Fitting a nanobody to an alanine-rich face of a ferredoxin-domain protein

The target is a (2Fe-2S) ferredoxin domain-containing protein from Micromonosporaceae, and the binder is a nanobody. The chemical problem is a surface made largely of small, apolar side chains. Alanines offer little to grip, so a binder must cover them closely with apolar groups of the right size, use the exposed backbone for hydrogen bonds, and find partners for the few charges nearby. Every structure and binding effect described here is computed, not measured, and may be mistaken.

Target sequence: MTDAPPPDVPAVLVCRGCCCGTVAKHPDTDHEAHLARLHRAQEAGELTVRVTDCLNNCDNSNTVVVRPSTAGRRLGGRVTWFGEVLDTGLVEELVSWTAAGGPGAARLPARLADRRQEAPSDRTVAPGE
Starting nanobody sequence: QVQLQESGGGLVQAGGSLRLSCAASGRIDEFYTMGWFRQAPGKEREFVAAVFSRGDLAYNADSVKGRFTISRDNAKNTVSLQMNSLKPEDTAVYYCAAREGLPFTENRVDYWGQGTQVTVSS

Modelled complex:
């Protein structure tokens, strides 16, 4: 929108630490093609991409986290975690969803909803440890 | 599939008011943005105003802020544009537009109306 509030887009954080993006754990996933697809969407202005270190979510590799745009947050969108993002079709759905506004601004497709999860707990050990 | 039908265009004196309406047929859910673009003779089509189907998120172009108010009636799948303090520069064909989600930019519009002429005489 030329005279609307400055366009903003969701931010996609792609885990490439610990188990995420490794052939050792996920030999049948084309990890580089998935990352390349996300970068192409960034080049098109549909989302931003940041590759990040381990998100402490190894049981659910590959992890992708989507932060809402400013408009999306105003509409009730929140940071959304996805695990087991191992299939090219899921990456295409994630790009399509974020390009349509992402959290709060677009309906989450069923296949992505099936991969949605809580952020890993960073709760500390019991007192005295 | 969505079809959009505008109404309410016409001739008005500068300083006057008009109200445009746009009715959508077909499915419009809570994640659609509806709004208006306009195109004056010899100019590119430009954004005017938009409103998201849920929440209080609405946008106006700077050139119409304070003069135009967009509103929606989700029960009737209708969006309206109240245009006050009209100027000759507002003369244009006004197009209703709809898309799923955001942002509401011309190249991402999914459905266009046929357009309705607004002419503001000096």
């Amino acid at each position: 929108m030329t005279d609307a509030p400055p366009p903003d887009v969701p931010a996609v954080l792609v885990c490439r630490g610990c188990c995420c993006g490794t052939v050792a754990k996920h030999p049948d996933t084309d990890h580089e093609a998935h990352l390349a697809r996300l970068h192409r969407a960034q080049e098109a202005g549909e989302l931003t991409v940041r590759v990040t270190d381990c998100l402490n979510n190894c049981d659910n590799s590959n992890t992708v986290v989507v932060r809402p745009s400013t408009a999306g947050r105003r509409l009730g969108g929140r940071v959304t975690w996805f695990g087991e993002v191992l299939d090219t079709g899921l990456v295409e759905e994630l790009v399509s969803w974020t390009a349509a506004g992402g959290p709060g601004a677009a309906r989450l497709p069923a296949r992505l909803a099936d991969r949605r999860q809580e952020a890993p707990s960073d709760r500390t050990v019991a007192p005295g440890e | 599939q969505v079809q959009l039908q505008e109404s309410g265009g016409g001739l008005v004196q500068a300083g006057g008011s008009l109200r445009l309406s746009c009715a959508a047929s077909g499915r419009i859910d809570e994640f659609y943005t509806m709004g208006w673009f306009r195109q004056a003779p010899g100019k590119e089509r430009e954004f005017v105003a938009a409103v998201f189907s849920r929440g209080d998120l609405a946008y106006n172009a700077d050139s119409v802020k304070g003069r135009f108010t967009i509103s929606r009636d989700n029960a009737k799948n209708t969006v309206s544009l109240q245009m006050n303090s009209l100027k000759p520069e507002d003369t244009a064909v006004y197009y209703c537009a709809a898309r799923e989600g955001l942002p509401f930019t011309e190249n991402r519009v999914d459905y266009w109306g046929q357009g309705t002429q607004v002419t503001v005489s000096s």

Residues are numbered sequentially along each chain, not by an antibody scheme. In the starting design, the binder's F31 (CDR1) and F52 (CDR2) cover the target's A105, with F52 also against L75. L57 (CDR2) lies on A71, R74 and L75. L102 (CDR3) shares backbone hydrogen bonds with A100 and G101, and D29 (CDR1) forms a salt bridge with the target's R107. This design is the first parent.

1. The first mutant combines F52→L + R99→F + L102→I + F104→R. It is predicted to weaken binding, so the parent stays. In the parent, F52 covers L75 and A105, L102 rests on A105, R99 makes only slight contact with A99 and A100, and F104 has no lasting contact. The model gives no reliable placement for the replacements. One possible cost is at position 52, where leucine is smaller than phenylalanine and may cover less of the apolar surface.

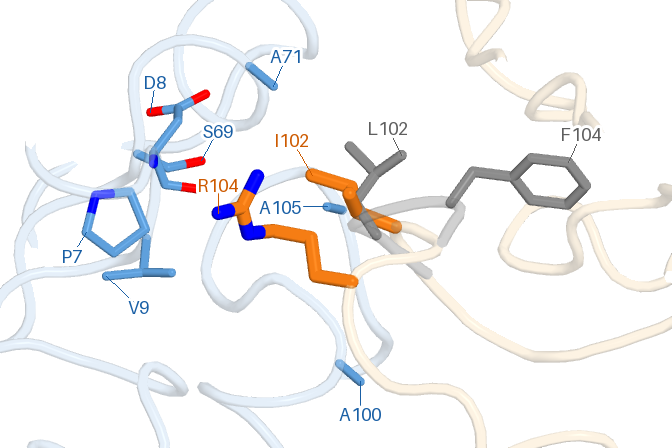
L102→I and F104→R near the target's P7, D8, V9, S69, A71, A100 and A105, with the old side chain in gray, the new one in orange and the target's residues in blue. Each close-up shows one of several predicted models, with close polar atoms joined by dashes; only those that persist from model to model count as bonds in the text.

2. The next mutant carries D29→W + F52→M + Y59→F + F104→Q. It is less likely to bind, by the model, and the parent is kept. D29 pairs with the target's R107, while Y59, in CDR2, just reaches A71. How the new side chains sit is uncertain. Tryptophan has no negative charge to offer R107, which may be part of the loss, though four edits arrive together.

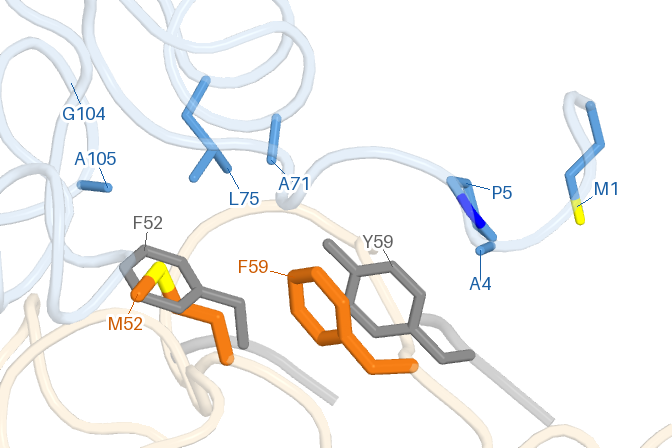
F52→M and Y59→F near the target's M1, A4, P5, A71, L75, G104 and A105.

3. This mutant joins F52→Y + L102→I + F104→G + R108→L. A large predicted loss follows, and the parent is unchanged. R108, near the end of CDR3, uses its side chain to hydrogen-bond to the backbone of the target's A99. The mutant's own contacts cannot be read with confidence, but leucine has no polar group with which to replace that bond, a likely contributor.

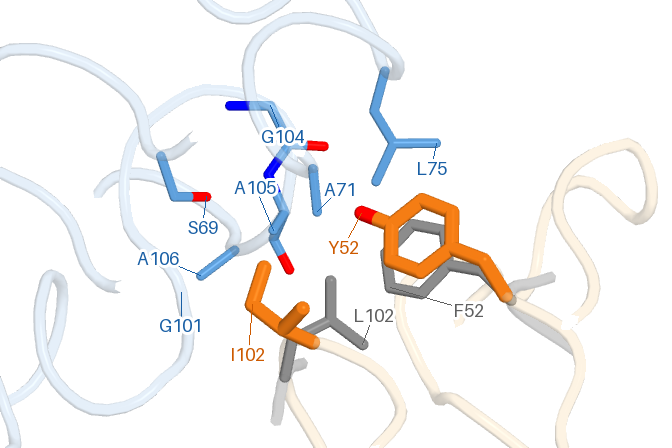
F52→Y and L102→I, laid onto the earlier design's pose, near the target's S69, A71, L75, G101, G104, A105 and A106.

4. Here there is a single edit, F31→Y. It is predicted to strengthen binding, and the mutant becomes the new parent. F31 lies against the target's A105, A106 and R107; Y31 keeps all three and adds G104. Elsewhere, E30 now meets R107 and R99 hydrogen-bonds to the backbone of A99, while R54 gives up its bond to the backbone of G104. Tyrosine keeps the aromatic ring and is slightly larger, which may explain the wider contact.

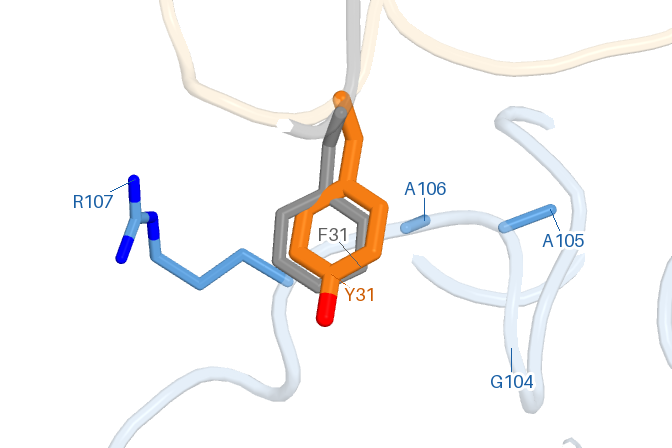
F31→Y near the target's G104, A105, A106 and R107.

5. Two edits, L57→Q + P103→Q, are made together. The pair is predicted to be strongly deleterious, so Y31's design remains the parent. L57 covers the target's A71 and L75, and P103, in CDR3, rests on V9. The model is unsure where either glutamine goes. A polar side chain is a poor match for the apolar patch under position 57, which may account for some of the damage.

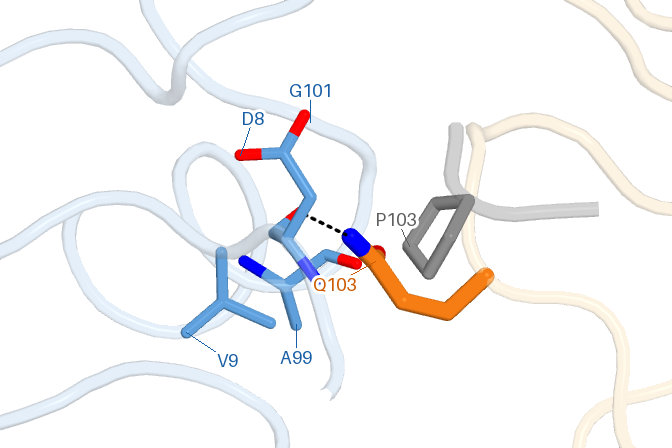
P103→Q near the target's D8, V9, A99 and G101.

6. The edits D29→G + L102→T come next. They are expected to reduce affinity greatly, and the parent holds. Two anchors change at once: D29's salt bridge with the target's R107, and L102, which lies on A105 beside its backbone bonds to A100 and G101. No dependable new contacts are predicted. Threonine is smaller and more polar than leucine, so weaker apolar packing at 102 is one plausible cause.

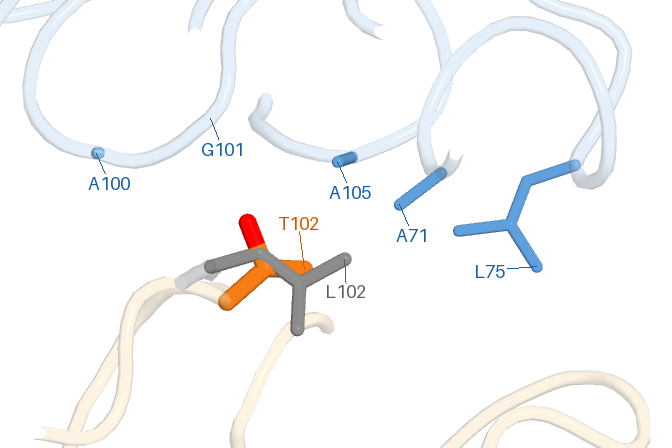
L102→T near the target's A71, L75, A100, G101 and A105.

7. This mutant pairs D29→Q with L57→D. Binding is predicted to weaken severely, leaving the parent in place. Glutamine removes the charge that D29 offers to the target's R107, while aspartate brings a charge to the spot where L57 covers A71 and L75. The resulting arrangement is not predicted clearly. Placing a charge against apolar side chains is usually costly, and that probably contributes.

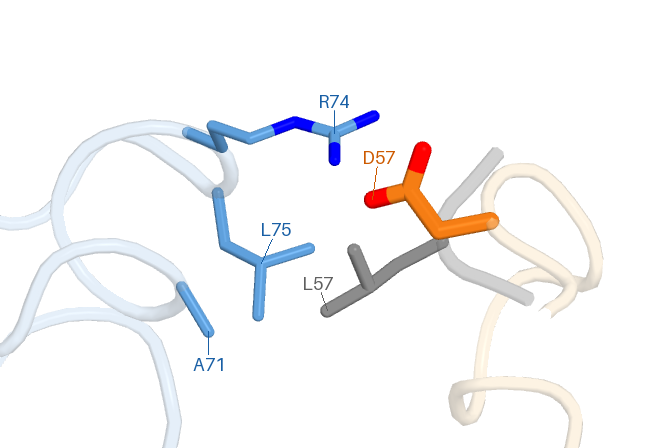
L57→D, laid onto the earlier design's pose, near the target's A71, R74 and L75.

8. Four edits are combined: L57→Q + Y59→W + E100→L + R108→E. The mutant is far less likely to bind, by the model, and is not carried forward. In this parent, R108 hydrogen-bonds to the backbone of the target's G45 and lies along E46, whereas Y59 and E100 only graze A71 and A100. The new contacts remain unresolved. Glutamate at 108 would bring a negative charge towards the negative E46, a likely source of repulsion.

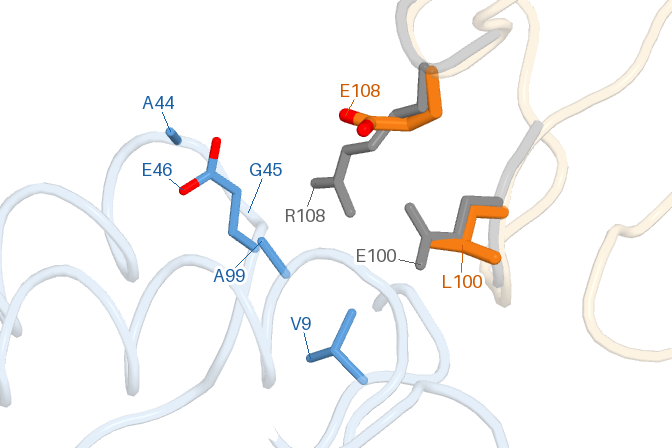
E100→L and R108→E, laid onto the earlier design's pose, near the target's V9, A44, G45, E46 and A99.

9. The edits are S53→L + L102→I + P103→Y + F104→L. Together they are predicted to be beneficial, and the mutant becomes the parent. The binder shifts on the target. I102 now lies on P7 and keeps a backbone hydrogen bond with A100, but leaves A105 and G101. Where P103 touched only V9, Y103 covers P6, P7 and V9 and hydrogen-bonds to the backbone of P7 and D8. R54 regains its bond to the backbone of G104 and bonds to that of L75, while E30 and R99 lose their recent contacts. Positions 53 and 104 have no lasting contact before or after. Tyrosine's larger surface may help, but the edits are not separated.

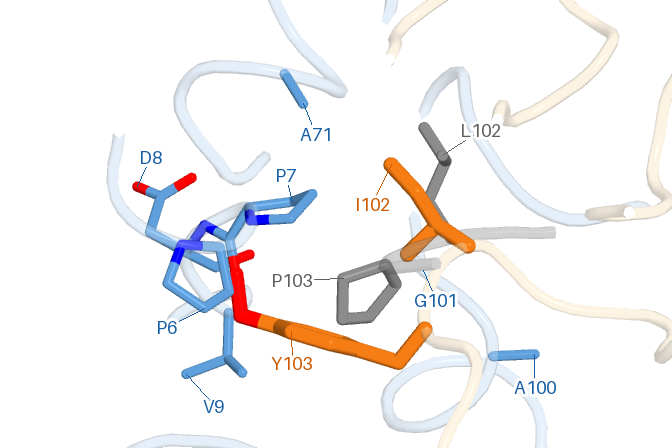
L102→I and P103→Y near the target's P6, P7, D8, V9, A71, A100 and G101.

10. A single edit, Y31→F, reverses the earlier change at this position. It is predicted to be neutral, so the parent stays. Both side chains lie against the target's A105, A106 and R107. The G104 contact seen when tyrosine first arrived is already absent from this parent, which may be why the hydroxyl no longer matters; the shared aromatic ring appears to do most of the work.

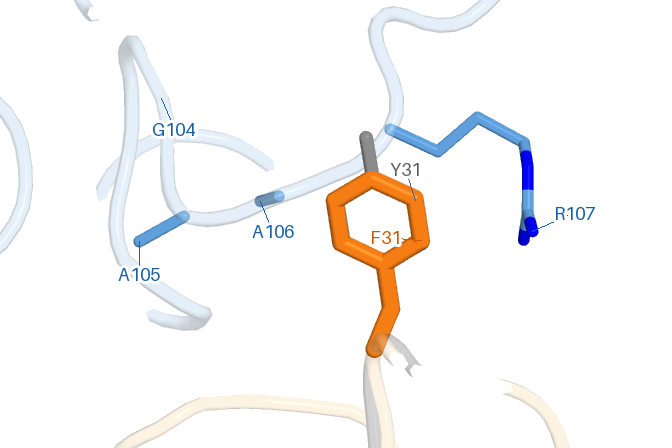
Y31→F near the target's G104, A105, A106 and R107.

11. This mutant has F52→W + R99→L. It is predicted to weaken binding sharply, and the parent is retained. W52 still covers the target's L75 and A105 and even adds A71, so its own contacts do not explain the loss. However, the binder shifts, R54 loses its hydrogen bond to the backbone of L75, and position 99 loses its faint touch on A99. Tryptophan's extra bulk may force that shift, though R99→L could also be involved.

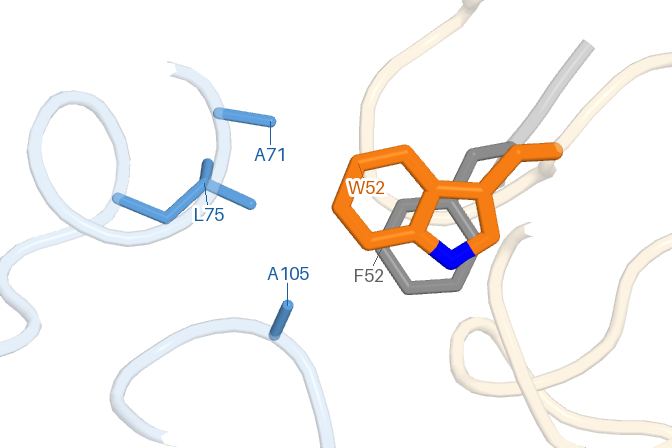
F52→W near the target's A71, L75 and A105.

12. The edits are Y31→E + G101→I. A large drop in affinity is expected, and the parent is unchanged. Y31 covers the target's A105, A106 and R107, while G101, in CDR3, barely meets A100. Neither replacement has a trustworthy position. Glutamate could in principle attract R107, but it lacks the aromatic ring that covers the alanines, a plausible reason for the loss.

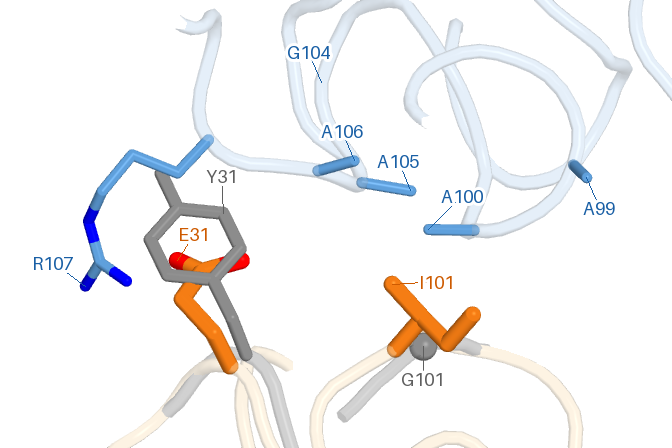
Y31→E and G101→I, laid onto the earlier design's pose, near the target's A99, A100, G104, A105, A106 and R107.

13. Four edits come together: L57→T + A58→T + I102→T + Y103→V. The combination is predicted to be highly deleterious and is dropped. In the parent, I102 and Y103 both cover the target's P7, with Y103 also reaching P6, V9 and the backbone of P7 and D8. L57 now only brushes A71, and A58 has no steady contact. The replacements cannot be placed confidently. Isoleucine and threonine are both branched, but threonine is more polar, which may suit the apolar surface less well.

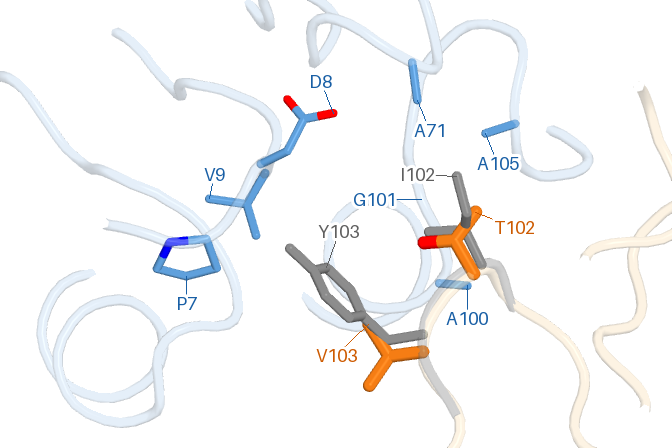
I102→T and Y103→V near the target's P7, D8, V9, A71, A100, G101 and A105.

14. The mutant Y103→N + R108→K is tested against the same parent. It is predicted to enhance affinity and becomes the new parent. N103 keeps only P7, giving up P6, V9 and the backbone bonds, while Y59 now reaches P6. K108 retains R108's salt bridge with the target's E46 and also lies along it. Preserving the positive charge opposite E46 makes sense, but the contacts do not show why the pair improves on the parent.

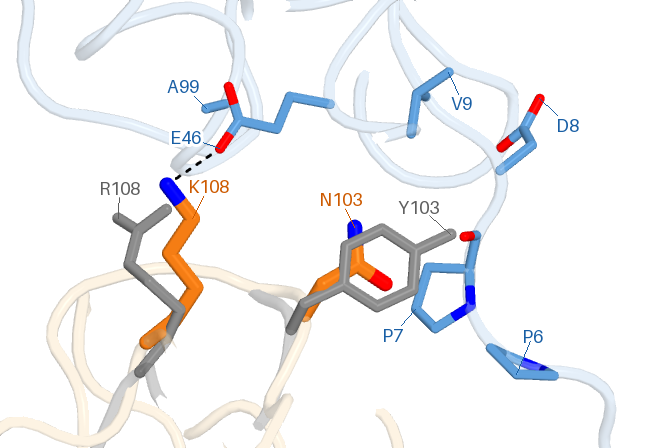
Y103→N and R108→K near the target's P6, P7, D8, V9, E46 and A99.

15. The edits are M34→I + E100→R. The result is a predicted gain, and this mutant replaces the parent. The contacts suggest the opposite: E100 forms a salt bridge with the target's R107, whereas R100 places a like charge nearby, and D29 loses its own salt bridge with R107. Position 34, in CDR1, has no steady target contact in either design. The listed contacts leave this gain unexplained.

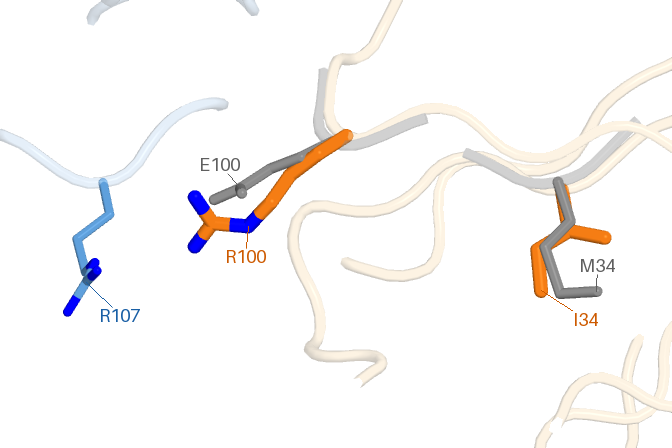
E100→R and M34→I, with the target's R107.

This last mutant is the overall best, with a large predicted improvement over the starting design.

Final nanobody sequence: QVQLQESGGGLVQAGGSLRLSCAASGRIDEYYTIGWFRQAPGKEREFVAAVFLRGDLAYNADSVKGRFTISRDNAKNTVSLQMNSLKPEDTAVYYCAARRGINLTENKVDYWGQGTQVTVSS

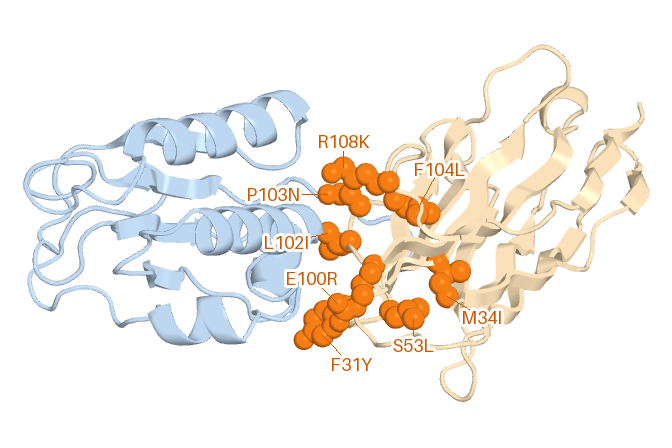
The whole final complex, with the target in pale blue, the binder in pale orange and the side chains that differ from the start shown as orange spheres.

What this target wants, as far as the predictions go, is close apolar cover with a few well-placed polar contacts. They favor an aromatic side chain at 31, against A105, A106 and R107: tyrosine and phenylalanine are close to interchangeable in the later design, while glutamate appears only in a losing pair. They favor phenylalanine at 52, against L75 and A105; leucine, methionine, tyrosine and tryptophan all sit in losing mutants, though never alone. An apolar side chain looks safest at 57, since glutamine, aspartate and threonine appear only in heavy losses, again with other edits.

At 102, leucine or isoleucine is favored over threonine, beside the backbone of A100. Position 103 is less settled: tyrosine and asparagine both occur in gains, glutamine and valine in losses. At 108, a positive charge facing E46 is favored, and glutamate or leucine is best avoided. R54 is worth keeping for its hydrogen bond to the backbone of G104, and Y59 for its cover of P6 and P7.

The region around R107 calls for caution. Replacing D29 accompanies losses each time, yet the best design does without its salt bridge and carries arginine at 100. Matching charges on paper is therefore no sure guide here, and single edits at 29, 34 and 100 would be the clearest way to learn more.